# Changing a nanobody against an ester cyclase

The target is an ester cyclase from a Deltaproteobacteria bacterium: MPADNKALVRRSIEFVNEHKRLPLELYAATYVYHLPSSSNVLDLARVIEIDAMFHAAFPDLHFTLEDIVAEGDKVAYRYTVRGTHMGDFMGLAATGKQILVTGTLTTRIADGKFQEDWENIDMLGLMQQLGVIPQLAQVAS

The starting binder is a nanobody, numbered sequentially along its chain: EVQLVESGGGLVQAGESLRLSCAASGSTSNPLLLGWYRQPPGKQREGVAAIFFGTIIEYAESVKGRFAISKANAKNTVYLQMNSLRPEDTAVYYCKVIPDFQVYWGQGTQVTVSS

Here is the predicted structure of the unmutated complex.
Amino acid sequence: MPADNKALVRRSIEFVNEHKRLPLELYAATYVYHLPSSSNVLDLARVIEIDAMFHAAFPDLHFTLEDIVAEGDKVAYRYTVRGTHMGDFMGLAATGKQILVTGTLTTRIADGKFQEDWENIDMLGLMQQLGVIPQLAQVAS
Amino acid sequence: EVQLVESGGGLVQAGESLRLSCAASGSTSNPLLLGWYRQPPGKQREGVAAIFFGTIIEYAESVKGRFAISKANAKNTVYLQMNSLRPEDTAVYYCKVIPDFQVYWGQGTQVTVSS
């Protein structure tokens, strides 16, 4: 049911905001995450590692659901995520800077579990806010 | 799985040039970051030059105008051209790539610049 699928997504977001980890019981054993720049996929074990890296880097990471739609077995939503950079993030030592970036995610749900995800997050904006990119502005005189 | 192999290091005189290469296996077409870092003797590892999102190039202030980073996409290889080398450029140079949120480092290549 599309309404049940939206509720599953809302429950997942609430769980992540509360517990700072994925609600693993909501994921299928065969779950895959599609990389936006590649034809490769990540399995659940790899996605858990990436999620843990984000929460270690941003212990106060918080997702706000901005809009959500559903059709058939898919739910698509857009979100805003906030956090403070307080741990290592892909080799960047903590900067203490706050981030605010947006993203979109489409998920396929079957048997009450997440099966596949397609996500795009504003990584350029993230890197700019963390100060990795300001050197470009300083170089341009 | 990505593996990185650096080459091109060695011993040179101040004022000379070297070209470092980093060949990546496990192909990545437009990584979040592709770059060079170095660890001088007794110091922390520091950034030297990087390409972000395949197009945005950054250099450490100490190497601007002397070093140039480039890539050959068909060879899955990143280069660091190091001109006008100075003794303070002496370090182990490491290649780094971040294709999809996972950090990969090479094993490093020694560059020694004698006065």

Every structure and every gain or loss in binding here comes from computation, not from measurement.

## Round 1: Y59F + I98Y

Problem: What happens when the binder's CDR2 loses a hydroxyl and its CDR3 gains a tyrosine?

Solution: Predicted binding is far weaker, so the starting design remains the incumbent. Binder I98 originally rests against target loop residue M90, while binder Y59 has no lasting contact. The variant cannot be placed reliably on the target. Crowding at M90 is plausible, but the two changes cannot be separated.

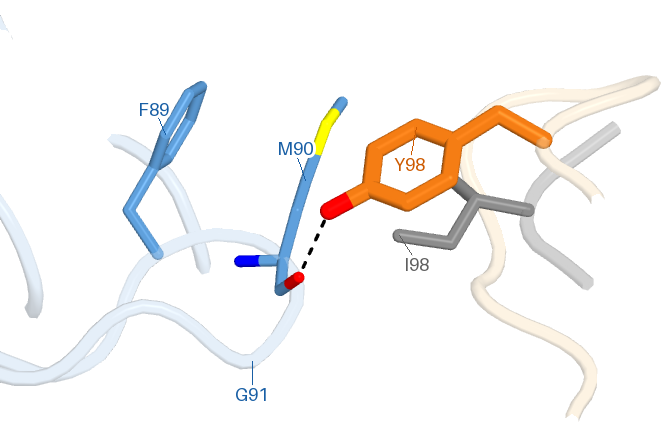
Binder change I98Y near target F89, M90 and G91, with the old side chain gray, the new one orange and target residues blue. In every panel, a dashed line is a polar contact in that particular model; the text goes by what most predictions agree on, which may be fewer bonds.

## Round 2: D100F

Problem: How does phenylalanine fare in place of the binder's CDR3 aspartate?

Solution: It scores below the incumbent and is dropped. Binder D100 lies against target L35, seemingly a natural partner for a hydrophobic ring, yet the variant has no dependable pose. The site may suit a smaller or more polar residue.

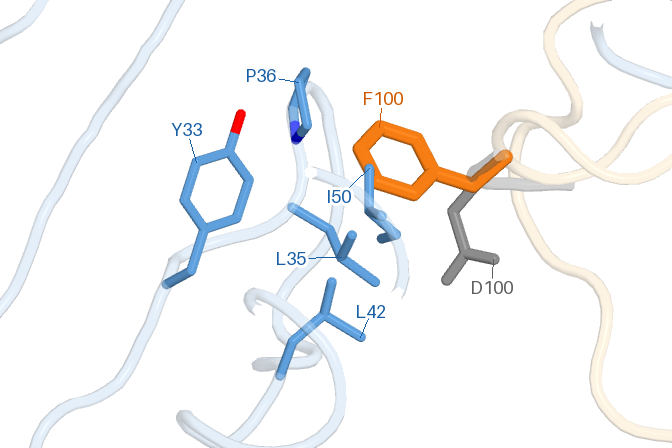
Binder change D100F with target Y33, L35, P36, L42 and I50.

## Round 3: V103Y

Problem: What does a tyrosine do at binder position 103, late in CDR3?

Solution: The change is predicted to diminish binding and is discarded. Binder V103 makes a compact hydrophobic contact with target M90. With tyrosine, the binder's placement becomes uncertain, perhaps because the ring needs more room than this spot offers.

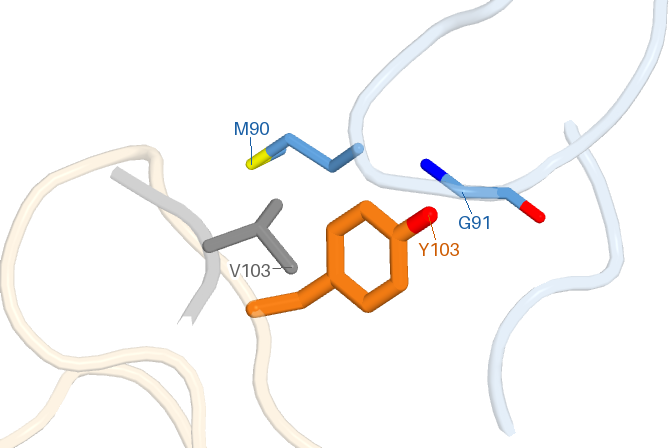
Binder change V103Y beside target M90 and G91.

## Round 4: Q102R

Problem: How does the target respond to a positive charge at binder CDR3 position 102?

Solution: Predicted binding is stronger, and the variant becomes the incumbent. Binder Q102 leans on target helix residue R46. Arginine keeps that contact and adds a salt bridge to target E49, which probably outweighs the like charge of R46 nearby. The pose also shifts: binder E58 meets target I133, while binder L32 leaves target M90 and M123.

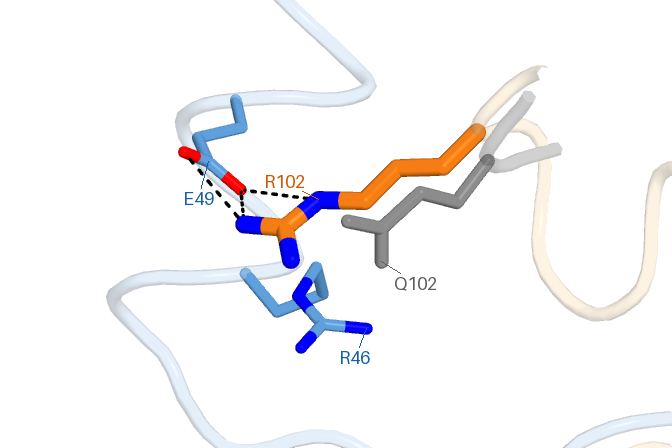
Binder change Q102R with target R46 and E49.

## Round 5: F52W + E58T

Problem: What follows when the binder's CDR2 gains a larger ring and loses an acid?

Solution: The predicted effect is positive, and both changes enter the incumbent. Binder W52 covers target M127, V132 and I133, just as F52 does. Binder T58 retains target I133 but gives up P134, and binder F53 loses target M127. A broader ring or one less charge could suit this hydrophobic patch, but neither change is tested alone.

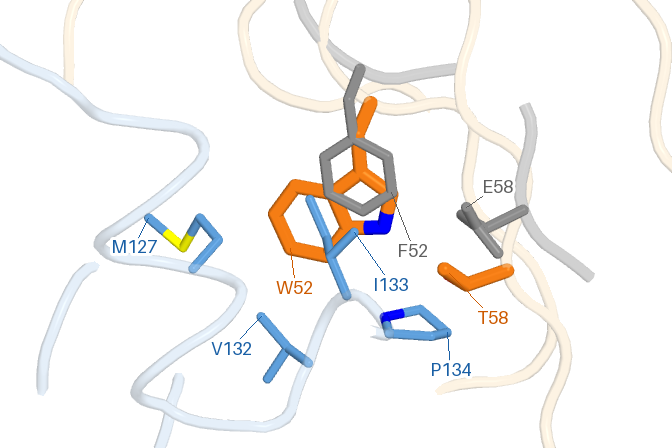
Binder changes F52W + E58T with target M127, V132, I133 and P134.

## Round 6: F101M + V103L

Problem: How do two hydrophobic substitutions in the binder's CDR3 compare with the incumbent?

Solution: The pair scores far below it and is set aside. Binder F101 nestles among target I50, M53, F54, M90 and M123, and methionine loses M53 and M90. Binder L103 touches target M90 as valine does. A poorer fit at 101 is plausible, though the longer side chain at 103 may share the blame.

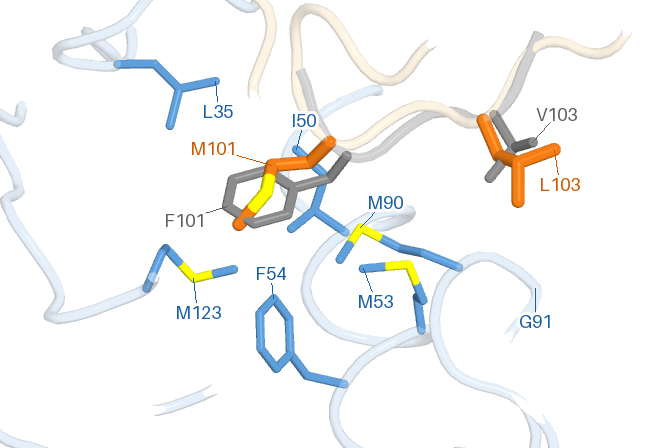
Binder changes F101M + V103L with target L35, I50, M53, F54, M90, G91 and M123.

## Round 7: K96Y + V103F

Problem: What is the effect of aromatic rings at both ends of the binder's CDR3?

Solution: They are predicted to diminish binding sharply, and the incumbent stands. Binder K96 donates a hydrogen bond to the backbone of target M90, and binder V103 sits against the same residue. No trustworthy pose emerges with the rings. A lost bond, crowding, or both could be responsible.

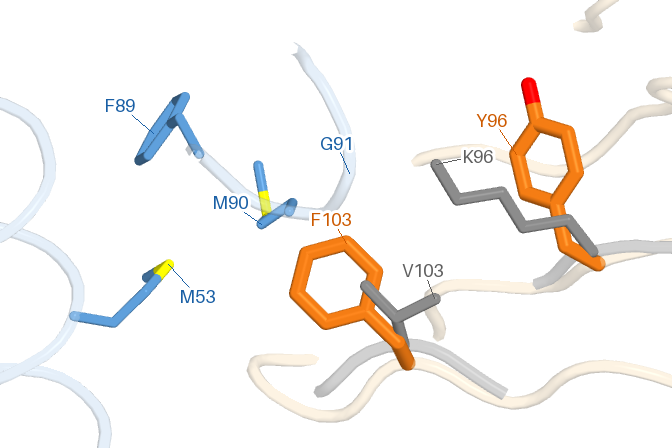
Binder changes K96Y + V103F, laid onto the earlier design's pose, with target M53, F89, M90 and G91.

## Round 8: P99I

Problem: What comes of exchanging the binder's CDR3 proline for isoleucine?

Solution: The change is predicted to boost binding and joins the incumbent. Neither residue has a steady hold on the target. However, in CDR1, binder T28 and S29 gain hydrogen bonds to target S39, and S29 settles against target S38. Binder T58 loses target I133, and binder D100 loses a salt bridge to target R46. The benefit is probably indirect: removing proline's backbone constraint may let the loops sit differently.

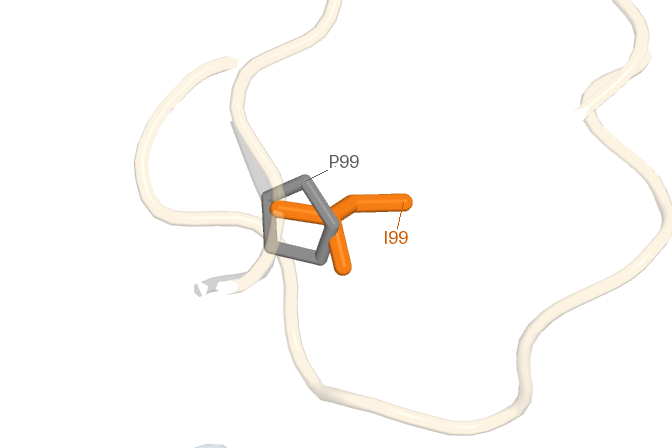
Binder change P99I, with no target residue close enough to be drawn.

## Round 9: F101L

Problem: How does leucine compare with phenylalanine at binder position 101?

Solution: Predicted binding is essentially unchanged, so the incumbent keeps F101. Leucine holds target L35, I50 and M90 but loses M53, F54 and M123, while binder D100 picks up target L42. An aromatic ring appears dispensable here, although the contacts do not fully explain why the losses cost so little.

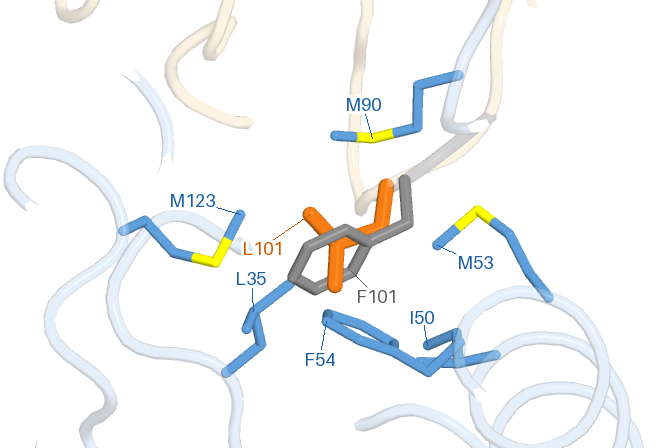
Binder change F101L among target L35, I50, M53, F54, M90 and M123.

## Round 10: F101W

Problem: What does tryptophan do at the same binder position?

Solution: The predicted effect is negative, and F101 stays. Tryptophan keeps the pocket contacts except target L35. Binder T28 and S29 lose contacts with target S38 and S39, while S29 gains a hydrogen bond to target N40 and binder T58 regains target I133. The larger ring may reposition the binder at CDR1's expense.

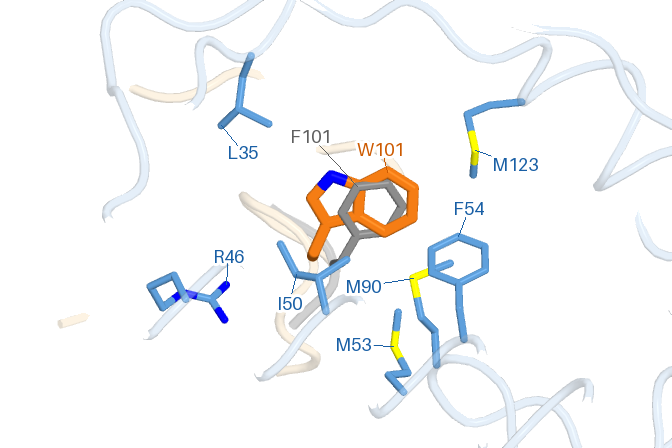
Binder change F101W among target L35, R46, I50, M53, F54, M90 and M123.

## Round 11: F101T

Problem: How does a small, polar threonine fare at binder position 101?

Solution: Predicted binding is much weaker, and the change is rejected. Threonine hydrogen-bonds to target R46 but retains only I50 of the hydrophobic pocket. Binder S29 loses target S38 and S39, although it and binder D100 bond to target N40. These new polar contacts apparently cannot replace a buried hydrophobic side chain.

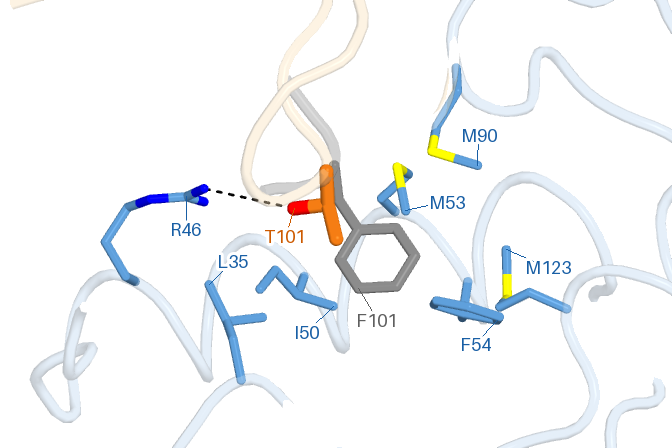
Binder change F101T among target L35, R46, I50, M53, F54, M90 and M123.

## Round 12: R102S

Problem: What happens when binder R102 is shortened to serine?

Solution: The variant scores below the incumbent, so arginine remains. Serine loses both the salt bridge to target E49 and the packing against target R46, and binder S29 loses its hydrogen bonds to target S39. Together with round 4, this suggests that length and positive charge matter here.

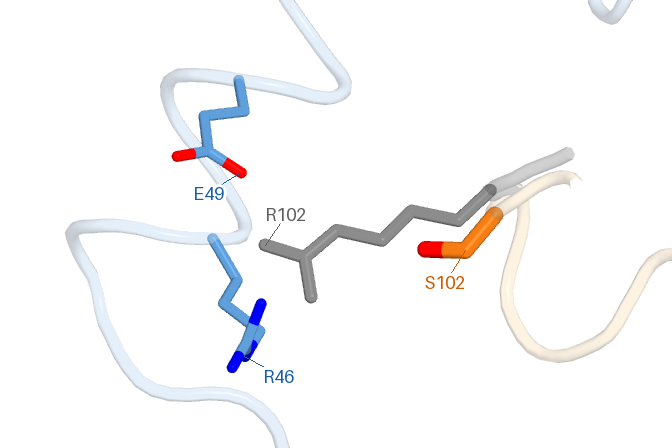
Binder change R102S with target R46 and E49.

## Round 13: D100Y

Problem: What does a ring bearing a hydroxyl do at binder position 100?

Solution: It is predicted to diminish binding and is not kept. In the incumbent, binder D100 touches target L35 and S38, hydrogen-bonds to S38, and bonds through its backbone to target R46. Tyrosine keeps L35 and R46 but loses S38. Binder T28 and S29 also lose contacts with target S38 and S39, and a new bond from binder N30 to the target S37 backbone seems not to compensate.

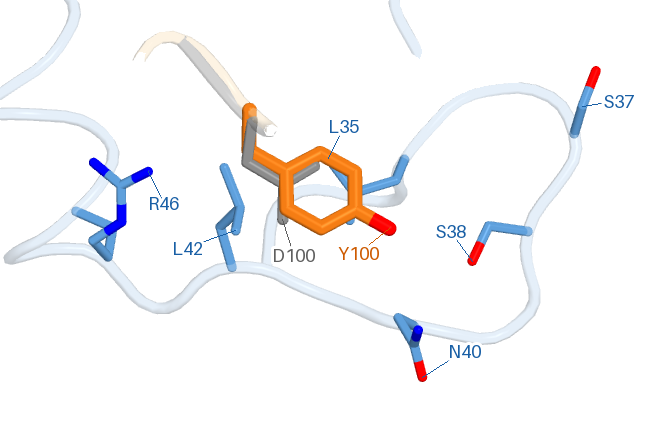
Binder change D100Y with target L35, S37, S38, N40, L42 and R46.

## Round 14: D100W

Problem: How does tryptophan compare with aspartate at binder position 100?

Solution: Predicted binding is weaker, and the incumbent is retained. Tryptophan keeps target L35 and R46 and reaches P36, while binder L32 gains target M90 and binder N30 bonds to the target S37 backbone. Yet the contacts from 100 to target S38 vanish, along with the same CDR1 contacts as in round 13. Rings here seem to disturb the grip on this serine-rich loop.

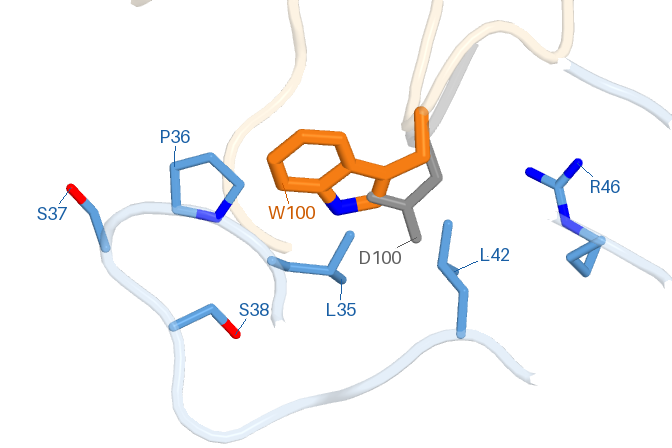
Binder change D100W with target L35, P36, S37, S38, L42 and R46.

## Round 15: D100E

Problem: What is the effect of lengthening the acid at binder position 100?

Solution: The predicted effect is neutral, so D100 stays. Glutamate preserves the contacts with target L35, S38 and R46 and adds L42, while binder S29 loses a hydrogen bond to target S39. Unlike the rings, either carboxylate bonds to S38, which may explain why the two acids fare alike.

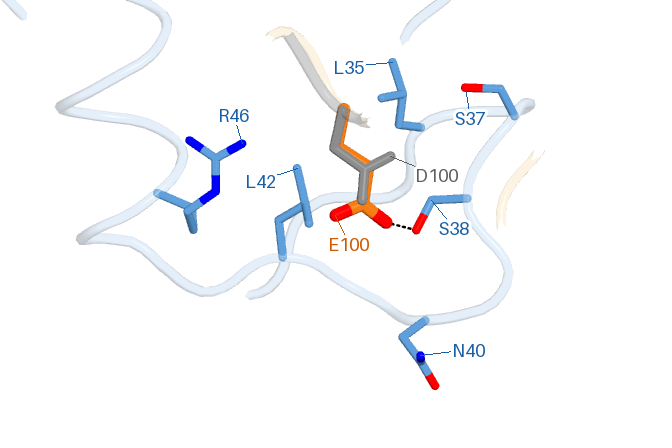
Binder change D100E with target L35, S37, S38, N40, L42 and R46.

## Round 16: N30I

Problem: What happens when the binder's CDR1 asparagine becomes isoleucine?

Solution: The variant scores level with the incumbent and is not adopted. Both residues lie against target S37 and form a backbone-to-backbone hydrogen bond with it. That bond needs no particular side chain, which probably explains the tolerance.

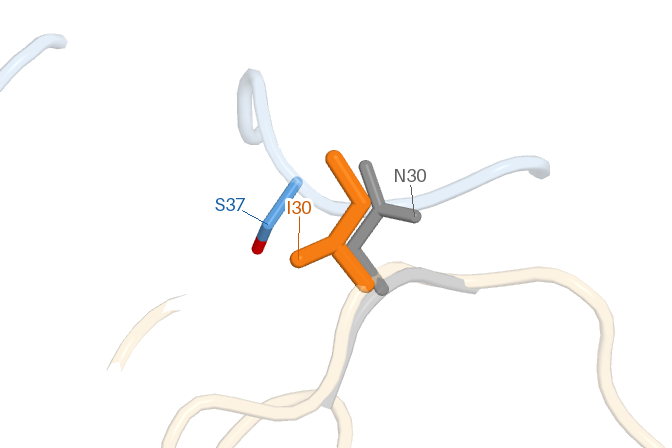
Binder change N30I beside target S37.

## Round 17: K96R + R102H

Problem: How do these two exchanges in the binder's CDR3 fare together?

Solution: The predicted effect is strongly negative, and neither is carried forward. Binder R96 keeps lysine's bond to the target M90 backbone. Binder H102, shorter and usually uncharged, touches and hydrogen-bonds to target R46 but loses the salt bridge to E49. Binder S29 also loses target S38 and S39. The missing bridge is a likely cause, though K96R may contribute.

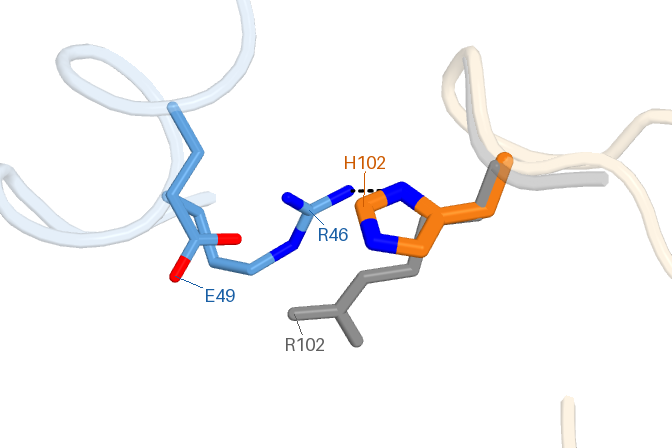
Binder change R102H with target R46 and E49.

## Round 18: I56V + D100Y

Problem: What results from trimming the binder's CDR2 isoleucine alongside a tyrosine at 100?

Solution: Predicted binding is weaker, leaving the incumbent in place. Binder I56 rests on target L124 and I133, whereas valine only grazes I133. Binder Y100 again loses target S38, and CDR1 loses contacts with target S38 and S39, though binder L32 gains target M90. D100Y alone also scores below the incumbent, so the cost of I56V is unclear.

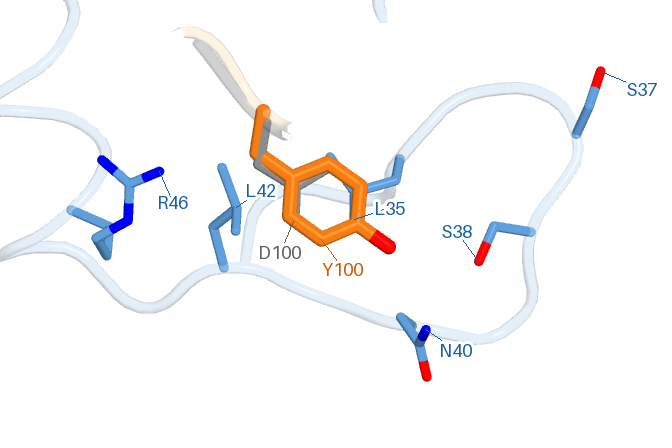
Binder change D100Y with target L35, S37, S38, N40, L42 and R46.

## The best design: F52W + E58T + P99I + Q102R

The incumbent from round 8 is the best overall, with a confidently modelled interface and predicted binding far stronger than the start's.

Its sequence is: EVQLVESGGGLVQAGESLRLSCAASGSTSNPLLLGWYRQPPGKQREGVAAIWFGTIITYAESVKGRFAISKANAKNTVYLQMNSLRPEDTAVYYCKVIIDFRVYWGQGTQVTVSS

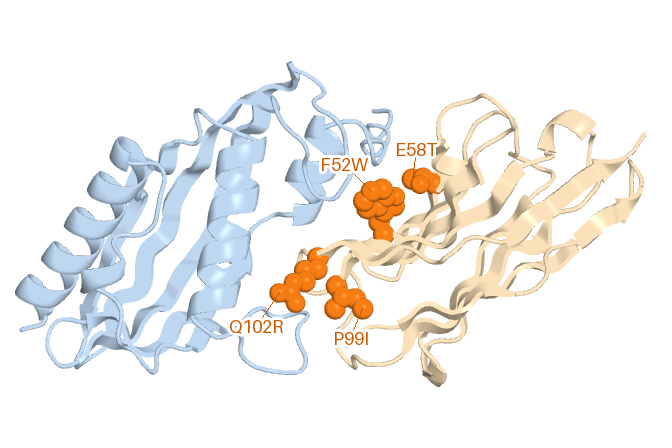
The final complex, with the target pale blue, the binder pale orange and the side chains that differ from the start as orange spheres.

## What this target wants from a binder

The predictions favor a hydrophobic residue at binder 101, in the pocket formed by target L35, I50, M53, F54, M90 and M123. Phenylalanine and leucine serve about equally, while tryptophan and especially threonine score lower. Next to it, they favor arginine at binder 102 to reach target E49, and an acid at binder 100 to bond with target S38.

Around target M90, the best models keep binder K96 as a hydrogen-bond donor and I98 and V103 as compact hydrophobic partners. Binder W52, F53 and I56 cover the hydrophobic patch spanning target M123, L124, M127, V132 and I133, though W52 is tested only together with T58. Binder T28, S29 and the backbone at 30 hold target S37 to S39, an arrangement that firms up when isoleucine replaces proline at binder 99.

The predictions argue against rings at binder 100 and 103, short side chains at 102, and changes that loosen CDR1 from the target's serine-rich loop. Rings at binder 96 and 98 are also suspect, though they appear only in paired changes.